Client: How does a small helical binder grip a site where aromatic and aliphatic side chains lie among charged groups and exposed backbone? My target is a DUF3224 domain-containing protein from a Pseudoalteromonas bacterium.

Target sequence: MQLTGVYEIINWQETTEKQFDDGAKLSKAMVSLCYKGEIEGNSEVYYQLHYTEAGDVEFNGFEAVTGCFSGQQGKIVLMHSGRFKHGKAQSNFTVVQSDVDNIAVGDKGSFESTEGKKANYQITHN

My starting binder, 68 residues long: MTERERELAEVLAEIRRRRADFEEYFRRNYGYFIDEPPEDDNSMPANAYRNGVRWARRVLRERFGIEV

Predicted complex (target, then binder):
Amino acid sequence: MQLTGVYEIINWQETTEKQFDDGAKLSKAMVSLCYKGEIEGNSEVYYQLHYTEAGDVEFNGFEAVTGCFSGQQGKIVLMHSGRFKHGKAQSNFTVVQSDVDNIAVGDKGSFESTEGKKANYQITHN
Amino acid sequence: MTERERELAEVLAEIRRRRADFEEYFRRNYGYFIDEPPEDDNSMPANAYRNGVRWARRVLRERFGIEV
Repeated sequence: MQLTGVYEIINWQETTEKQFDDGAKLSKAMVSLCYKGEIEGNSEVYYQLHYTEAGDVEFNGFEAVTGCFSGQQGKIVLMHSGRFKHGKAQSNFTVVQSDVDNIAVGDKGSFESTEGKKANYQITHN
Repeated sequence: MTERERELAEVLAEIRRRRADFEEYFRRNYGYFIDEPPEDDNSMPANAYRNGVRWARRVLRERFGIEV
């Protein structure tokens, strides 16, 4: 079983934590998202990011999603491992907290940015 | 083609690829008339682009003696 849809970034607040001499940096971001599709709701994402000197990014962090999950109201937490390369952001994530029946801890998913501030997401429940 | 000329061509190709990756971002967020993110855009794509520009200028200057 799979939940799919599109999310949109509503707000992105980022602070540089460490600047390296070669141009690479470490930063942290708080991001607000709006989910549509089989998930309808809102989330907050807490990322840490590493920018290479050439502008590739690896990021990880946790996302708290609140909303309807295929008709069931609840909350989940996702643990992200992602990157920004070739003009696209993508992440593989694992569910680490859930109070909805159709999503379990250990379930995996992903997102891939599509256009502007939007991304396609999927969560697979076995 | 010399080894140095081939190396420069590879760097220029990488710079072009990175620019092309960001062209869609600029078109969707700022329109055709902006070729770089505004200074107050602190999003991940804008920061990645700025790093890429600094990298390209440094590599061209330091390895090939080219000012841009």

Consultant: It has to cover the greasy surface without leaving polar groups buried and unpartnered. Here the binder approaches mainly with its second helix, assisted by the first. Every structure and binding effect we discuss is computed, and none is measured.

Client: Take two binder substitutions, Asp21→Glu and Met44→Ile. Asp21 rests against target His86, while Met44 nestles among target Trp12, Leu49, Tyr51, Val57, Phe59 and Phe84. Is this variant predicted to improve on the start?

Consultant: No, it is a large step backward, with no reliable docking. Branched isoleucine may fit that hydrophobic pocket less well than flexible methionine, though Glu21 could share the blame.

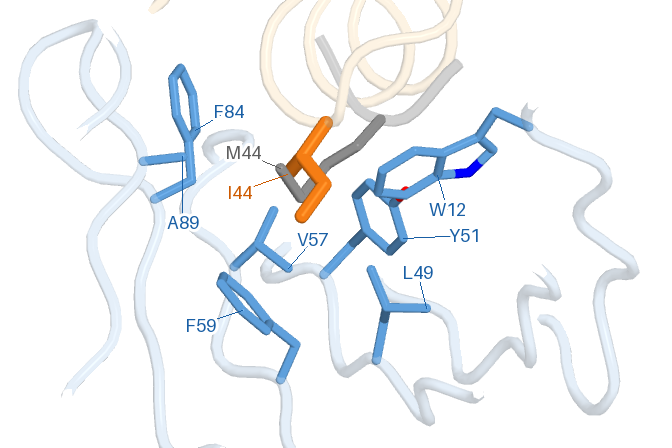
Met44→Ile among target Trp12, Leu49, Tyr51, Val57, Phe59 and Phe84, with the old side chain gray, the new one orange and target residues blue. Each close-up shows one of several predicted models, with close polar atoms joined by dashes; a bond that most other predictions lack is treated as absent in the text.

Client: In helix 2, Pro45 touches target Phe84 and Asn47 touches target Tyr51. What would you anticipate from Pro45→Gln with Asn47→Lys?

Consultant: A steep predicted decline, and the binder's placement becomes uncertain. Losing proline's ring against Phe84 could matter, as could bringing a positive charge near target Lys25.

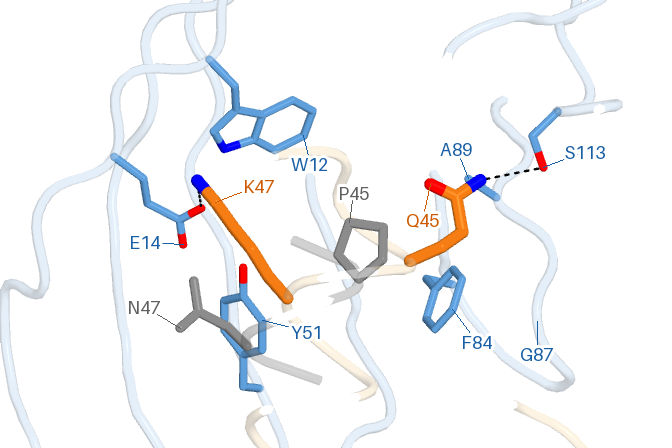
Pro45→Gln and Asn47→Lys near target Trp12, Glu14, Tyr51 and Phe84.

Client: Ala48, in helix 2, lies against target Tyr51, Gly55 and Phe84. Is Ala48→Gln an improvement?

Consultant: No, it is predicted to be far worse, with no trustworthy pose. The space probably accommodates a methyl group but not a long polar side chain.

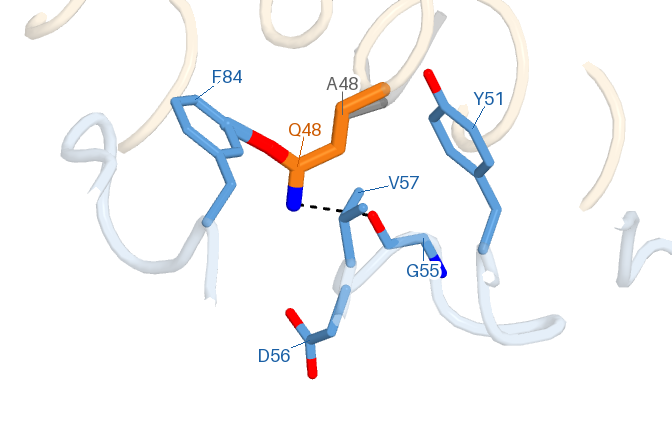
Ala48→Gln beside target Tyr51, Gly55 and Phe84.

Client: Loop residue Ser43 grazes target Trp12, and Trp55 in helix 2 covers target Glu53 and Ala54. Which way does binding move with Ser43→Asp and Trp55→Ser?

Consultant: Downward in the prediction, and no dependable complex emerges. Serine cannot cover the target's loop as an indole ring does, which may explain it, though the added negative charge may also count.

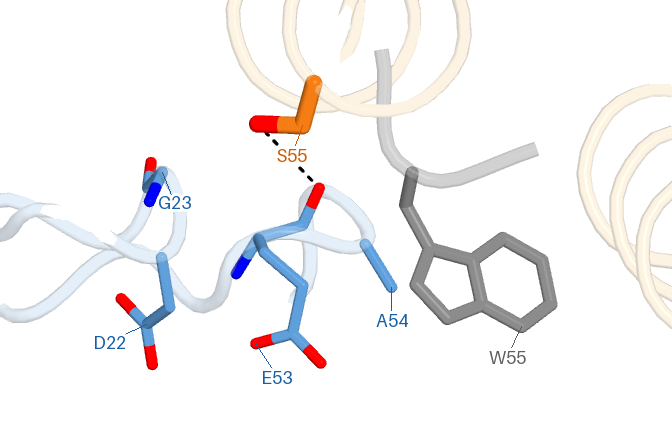
Trp55→Ser near target Glu53 and Ala54.

Client: Asn29, in helix 1, only brushes target Gly116 and Lys117. Is Asn29→Tyr predicted to beat the working design, which is still the start?

Consultant: No, they are roughly equal, so it is not kept. The tyrosine settles against both residues, binder Tyr25 reaches target Phe84, and binder Arg28 hydrogen-bonds to the backbone of target Gly87 and Gly116. More contact need not mean better predicted binding.

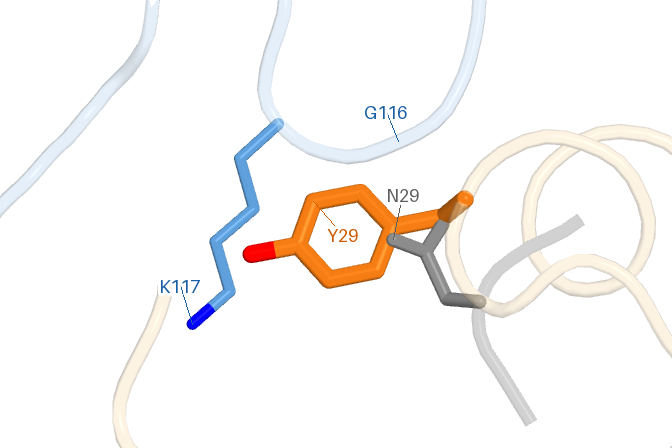
Asn29→Tyr beside target Gly116 and Lys117, with the old binder laid onto the new pose.

Client: Suppose I lengthen both asparagines, the one near target Gly116 and the one against target Tyr51. What do you expect from Asn29→Gln with Asn47→Gln?

Consultant: A predicted improvement, and this becomes the working design. Gln47 hydrogen-bonds to target Glu14, Lys25 and Tyr51, while Gln29 rests on Gly116. Binder Tyr25 again meets target Phe84, and binder Arg28 makes a backbone hydrogen bond with Gly116. An extra methylene plausibly brings the amide at 47 within reach of its partners, but neither substitution is tested alone.

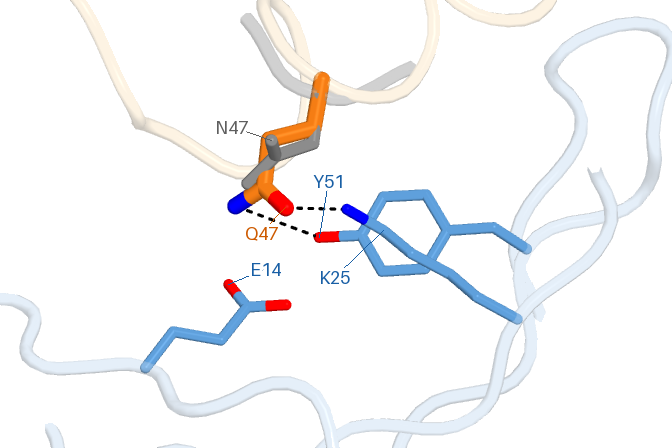
Asn47→Gln with target Glu14, Lys25 and Tyr51.

Client: Arg18, in helix 1, forms a salt bridge with target Asp56 and hydrogen-bonds to the backbone of target Ala54. Arg58, in helix 2, does likewise with target Glu53 and the backbone of Asp22. Is Arg18→Lys with Arg58→Glu an improvement?

Consultant: No, it is a predicted step backward. Lys18 preserves both interactions, whereas Glu58 finds no lasting partner. Reversing the charge beside two acidic residues is the likelier cause.

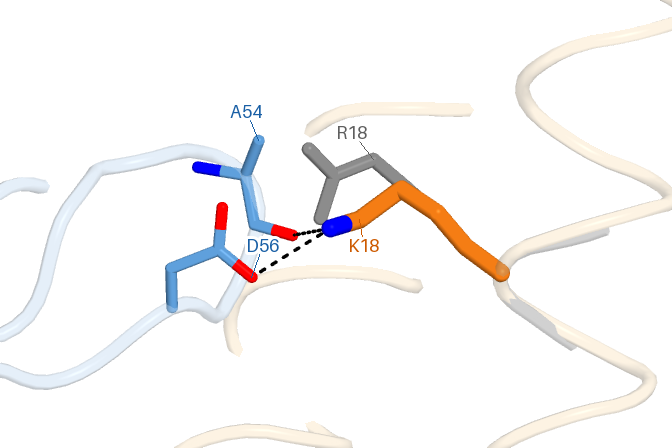
Arg18→Lys beside target Ala54 and Asp56.

Client: And the direction for Arg58→Phe alone, at that same link to target Asp22 and Glu53?

Consultant: Sharply downward, by prediction, with no well-defined docking. Phenylalanine offers neither charge nor a side-chain hydrogen bond donor, which this acidic edge appears to want.

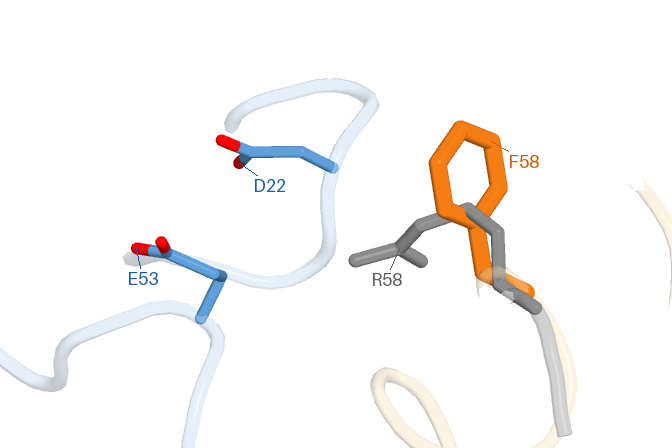
Arg58→Phe near target Asp22 and Glu53.

Client: Gly52, in helix 2, makes only glancing contact with target Glu53, Ala54 and Gly55. Is Gly52→Tyr predicted to surpass the working design?

Consultant: Yes, it is an improvement, and Tyr52 is carried forward with both glutamines. The tyrosine skims those same residues, so the contacts do not explain the gain. It might steady the binder's own fold, but that is conjecture.

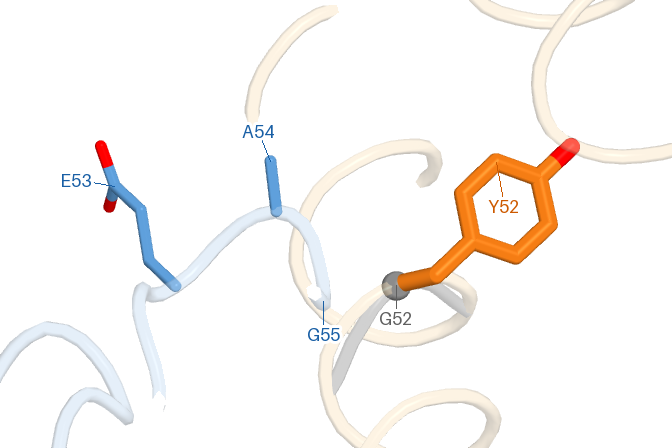
Gly52→Tyr near target Glu53, Ala54 and Gly55.

Client: Tyr30, in helix 1, has no persistent target contact. Asn51, in helix 2, hydrogen-bonds to the backbone of target Gly23 and Thr52. What would Tyr30→Glu with Asn51→Leu do?

Consultant: I expect a decline. Glu30 also stays clear, and Leu51 leans on target Tyr51 with both hydrogen bonds gone. Hydrophobic contact seems a poor exchange for satisfying backbone groups, although Glu30 could affect the fold.

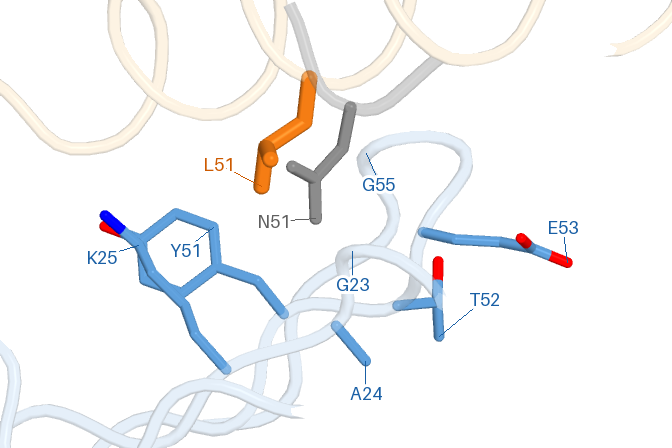
Asn51→Leu near target Gly23, Tyr51 and Thr52.

Client: Back to the arginines that pair with target Asp56 and Glu53. Is Arg18→Met with Arg58→Tyr better than the working design?

Consultant: No, it is a major predicted setback. Met18 merely touches target Ala54, and Tyr58 holds on to nothing. Both salt bridges and both backbone hydrogen bonds disappear, which probably accounts for it.

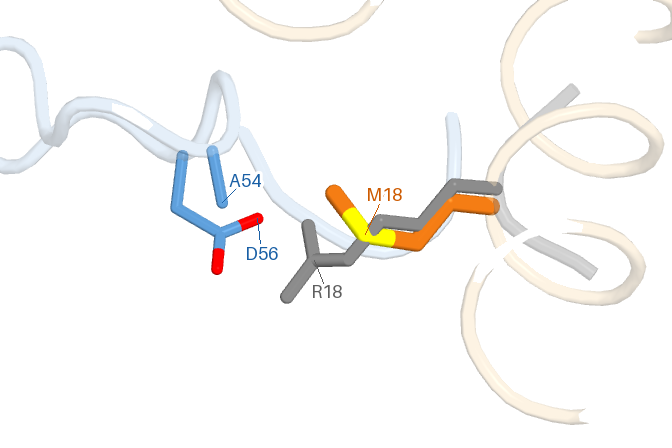
Arg18→Met beside target Ala54 and Asp56.

Client: Ala48 now sits against target Gly55 and Phe84. Which direction does Ala48→Tyr take us?

Consultant: Far downward in predicted binding, without a credible pose. An aromatic partner for Phe84 sounds attractive, but the helix seems to lie too close to admit a ring.

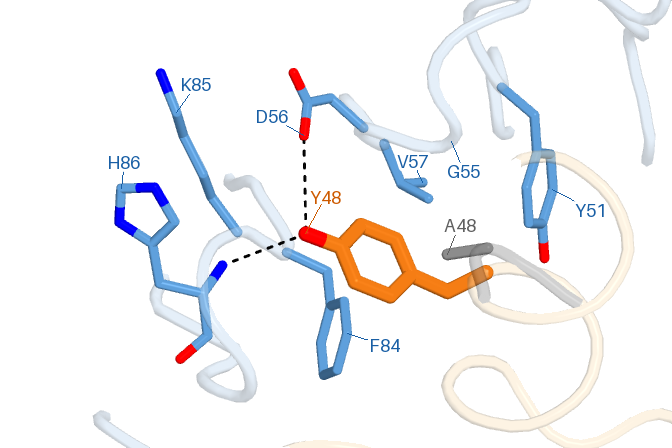
Ala48→Tyr near target Tyr51, Gly55 and Phe84.

Client: Pair Ala48→Tyr, at that same spot, with Gln29→Phe, where the glutamine touches target Gly116. Is that predicted to improve on the working design?

Consultant: No, it falls far behind, and the docking is again unresolved. Tyr48 does that by itself, so we learn only that Phe29 does not rescue it.

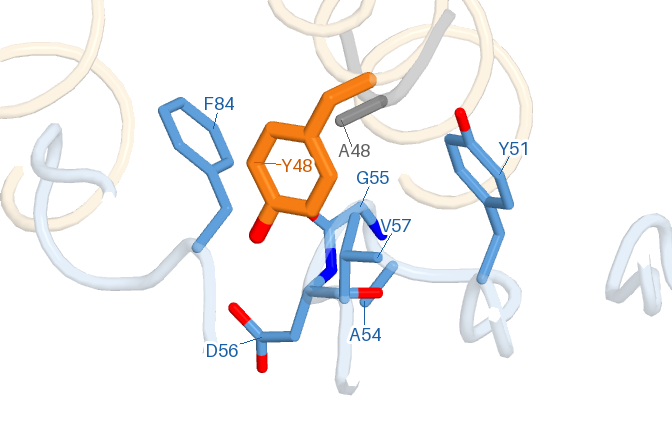
Ala48→Tyr near target Tyr51, Gly55 and Phe84, with the variant laid onto the earlier design's pose.

Client: In helix 1, Arg18 holds target Ala54 and Asp56, and Tyr25 lies against target Phe84 and Gly87. What do you anticipate from Arg18→Leu with Tyr25→Phe?

Consultant: A decline in predicted binding. Phe25 keeps the same neighbors without the hydroxyl, while Leu18 loses hold of the target. That points toward the missing arginine, without isolating it.

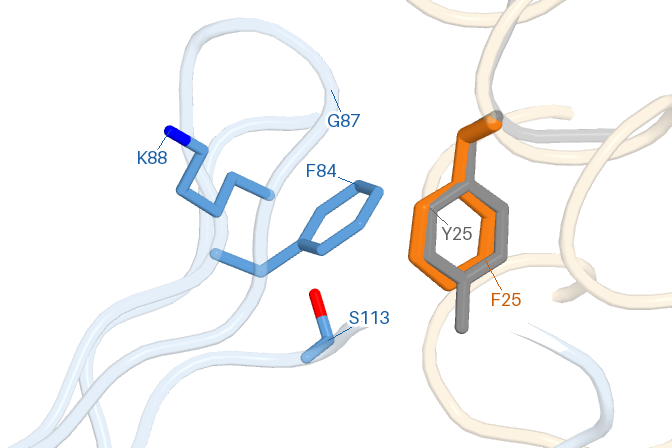
Tyr25→Phe beside target Phe84 and Gly87.

Client: With Gln29 against target Gly116 and Met44 in the hydrophobic pocket, is Gln29→Ile plus Met44→Phe an improvement?

Consultant: No, it is predicted to be much worse. Ile29 still meets Gly116. Phe44 keeps target Trp12, Leu49, Tyr51 and Phe84 and adds Ala89, but loses Val57 and Phe59. Elsewhere, binder Arg28 leaves target Glu115, while binder Asp21 hydrogen-bonds to target His86 and binder Arg18 settles against target Ala54. I suspect the rigid ring cannot follow methionine's path into the pocket, though Ile29 may contribute.

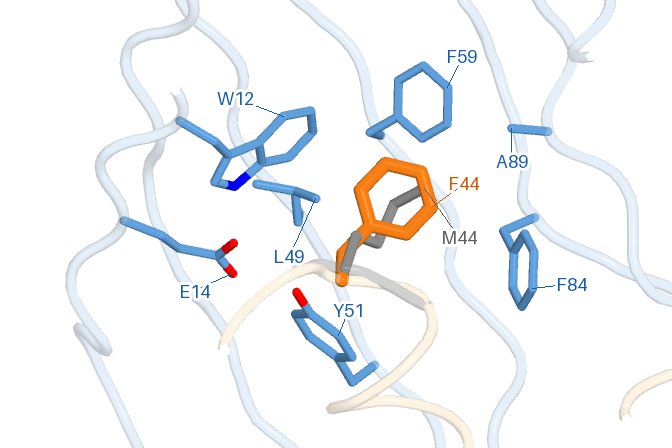
Met44→Phe among target Trp12, Leu49, Tyr51, Phe59, Phe84 and Ala89.

Client: What is the direction for Ala48→Gly, removing the methyl that meets target Gly55 and Phe84?

Consultant: Downward, the prediction says. Gly48 loses Phe84 and only skims target Tyr51 and Gly55, and binder Arg18 loses its hydrogen bond to target Ala54. The methyl probably fills a small gap, and glycine may loosen the helix too.

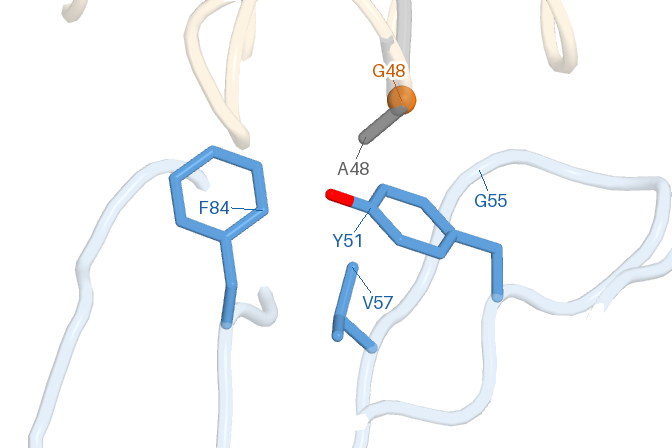
Ala48→Gly near target Tyr51, Gly55 and Phe84.

Client: Phe22, in helix 1, contacts target Gly55 and Phe84, while Arg58 engages target Asp22 and Glu53. Is Phe22→Trp with Arg58→Lys predicted to be an advance?

Consultant: No, it is about equal, and the working design stands. Trp22 keeps Phe84 but not Gly55, and binder Asp21 gains a hydrogen bond to target His86. Lys58 retains the Glu53 salt bridge while dropping the bond to Asp22, suggesting that charge matters most there.

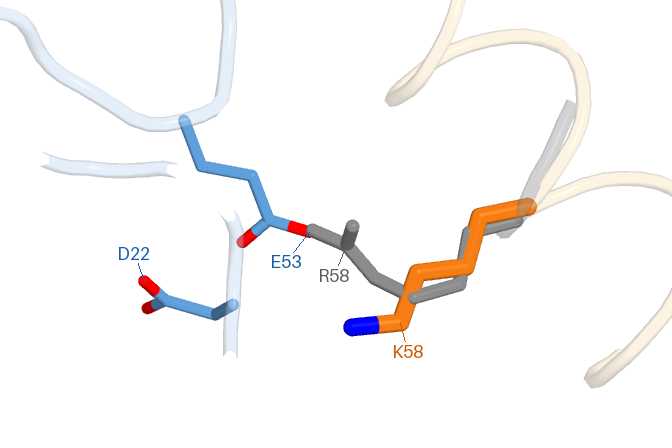
Arg58→Lys beside target Asp22 and Glu53.

Client: Loop residue Pro37 has no regular target contact, and Tyr52 lightly touches target Glu53, Ala54 and Gly55. What would follow from Pro37→Ile with Tyr52→Gln?

Consultant: A large predicted decline. Ile37 stays off the target and Gln52 grazes the same residues, so the contacts offer no explanation. Either the proline or the aromatic ring might support the binder's shape.

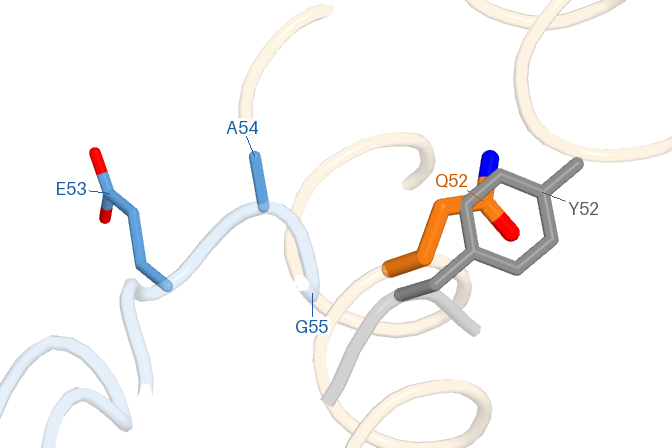
Tyr52→Gln near target Glu53, Ala54 and Gly55.

Client: Ala48 adjoins target Gly55 and Phe84, and Trp55 covers target Glu53 and Ala54. Is Ala48→Trp with Trp55→Val an improvement?

Consultant: No, it is far worse in the prediction, with no convincing bound arrangement. Crowding at 48 would match the glutamine and tyrosine results, and valine's smaller surface may add to the loss.

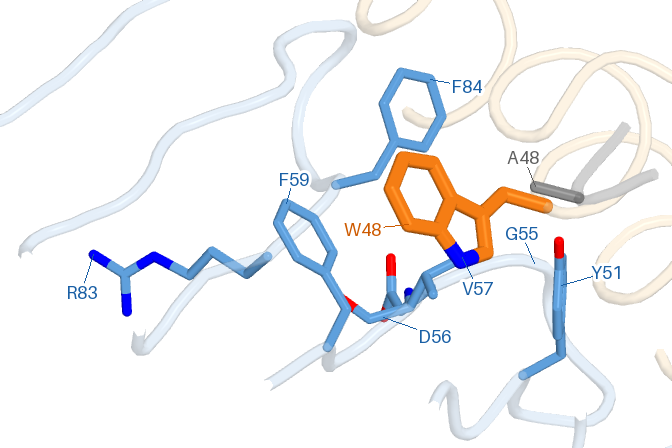
Ala48→Trp near target Tyr51, Gly55 and Phe84, with the variant laid onto the earlier design's pose.

Client: Which design comes out best overall?

Consultant: The one carrying Asn29→Gln, Asn47→Gln and Gly52→Tyr. It is predicted to bind far better than the start, and its interface is modelled with confidence.

Its sequence is: MTERERELAEVLAEIRRRRADFEEYFRRQYGYFIDEPPEDDNSMPAQAYRNYVRWARRVLRERFGIEV

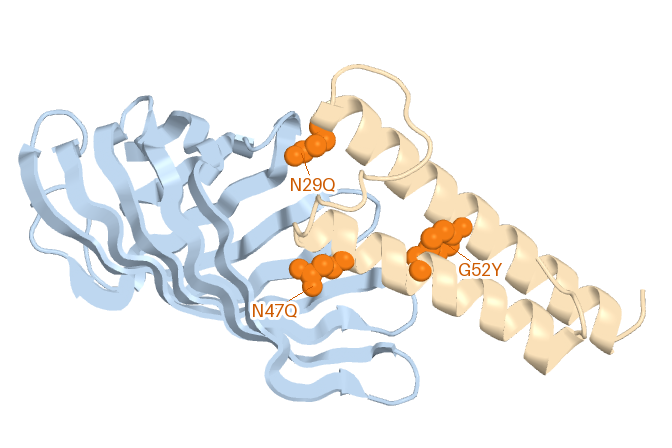
The whole final complex, with the target pale blue, the binder pale orange and side chains that differ from the start as orange spheres.

Client: So what does this target want from a binder?

Consultant: The predictions favor a snug hydrophobic center. That means flexible methionine at binder position 44, in the pocket running from target Trp12 to Phe84, and alanine at 48, with Phe22, Tyr25 and Pro45 gathered around target Phe84.

Around that center, they favor matched polar groups: glutamine at 47 for target Glu14, Lys25 and Tyr51, asparagine at 51 for the target's backbone, and positive charges at 18 and 58 facing target Asp56 and Glu53. Trp55 covers the target's loop at Glu53 and Ala54, and Gln29 meets target Gly116. Many of these preferences rest on paired substitutions, so they are less certain. Tyrosine at 52 helps on its own, for reasons the contacts leave open.

They argue against anything larger or smaller than alanine at 48 and against an uncharged or acidic residue at 58. More tentatively, avoid branched or aromatic replacements at 44, small residues at 55, and hydrophobic side chains in place of the polar anchors at 18 and 51.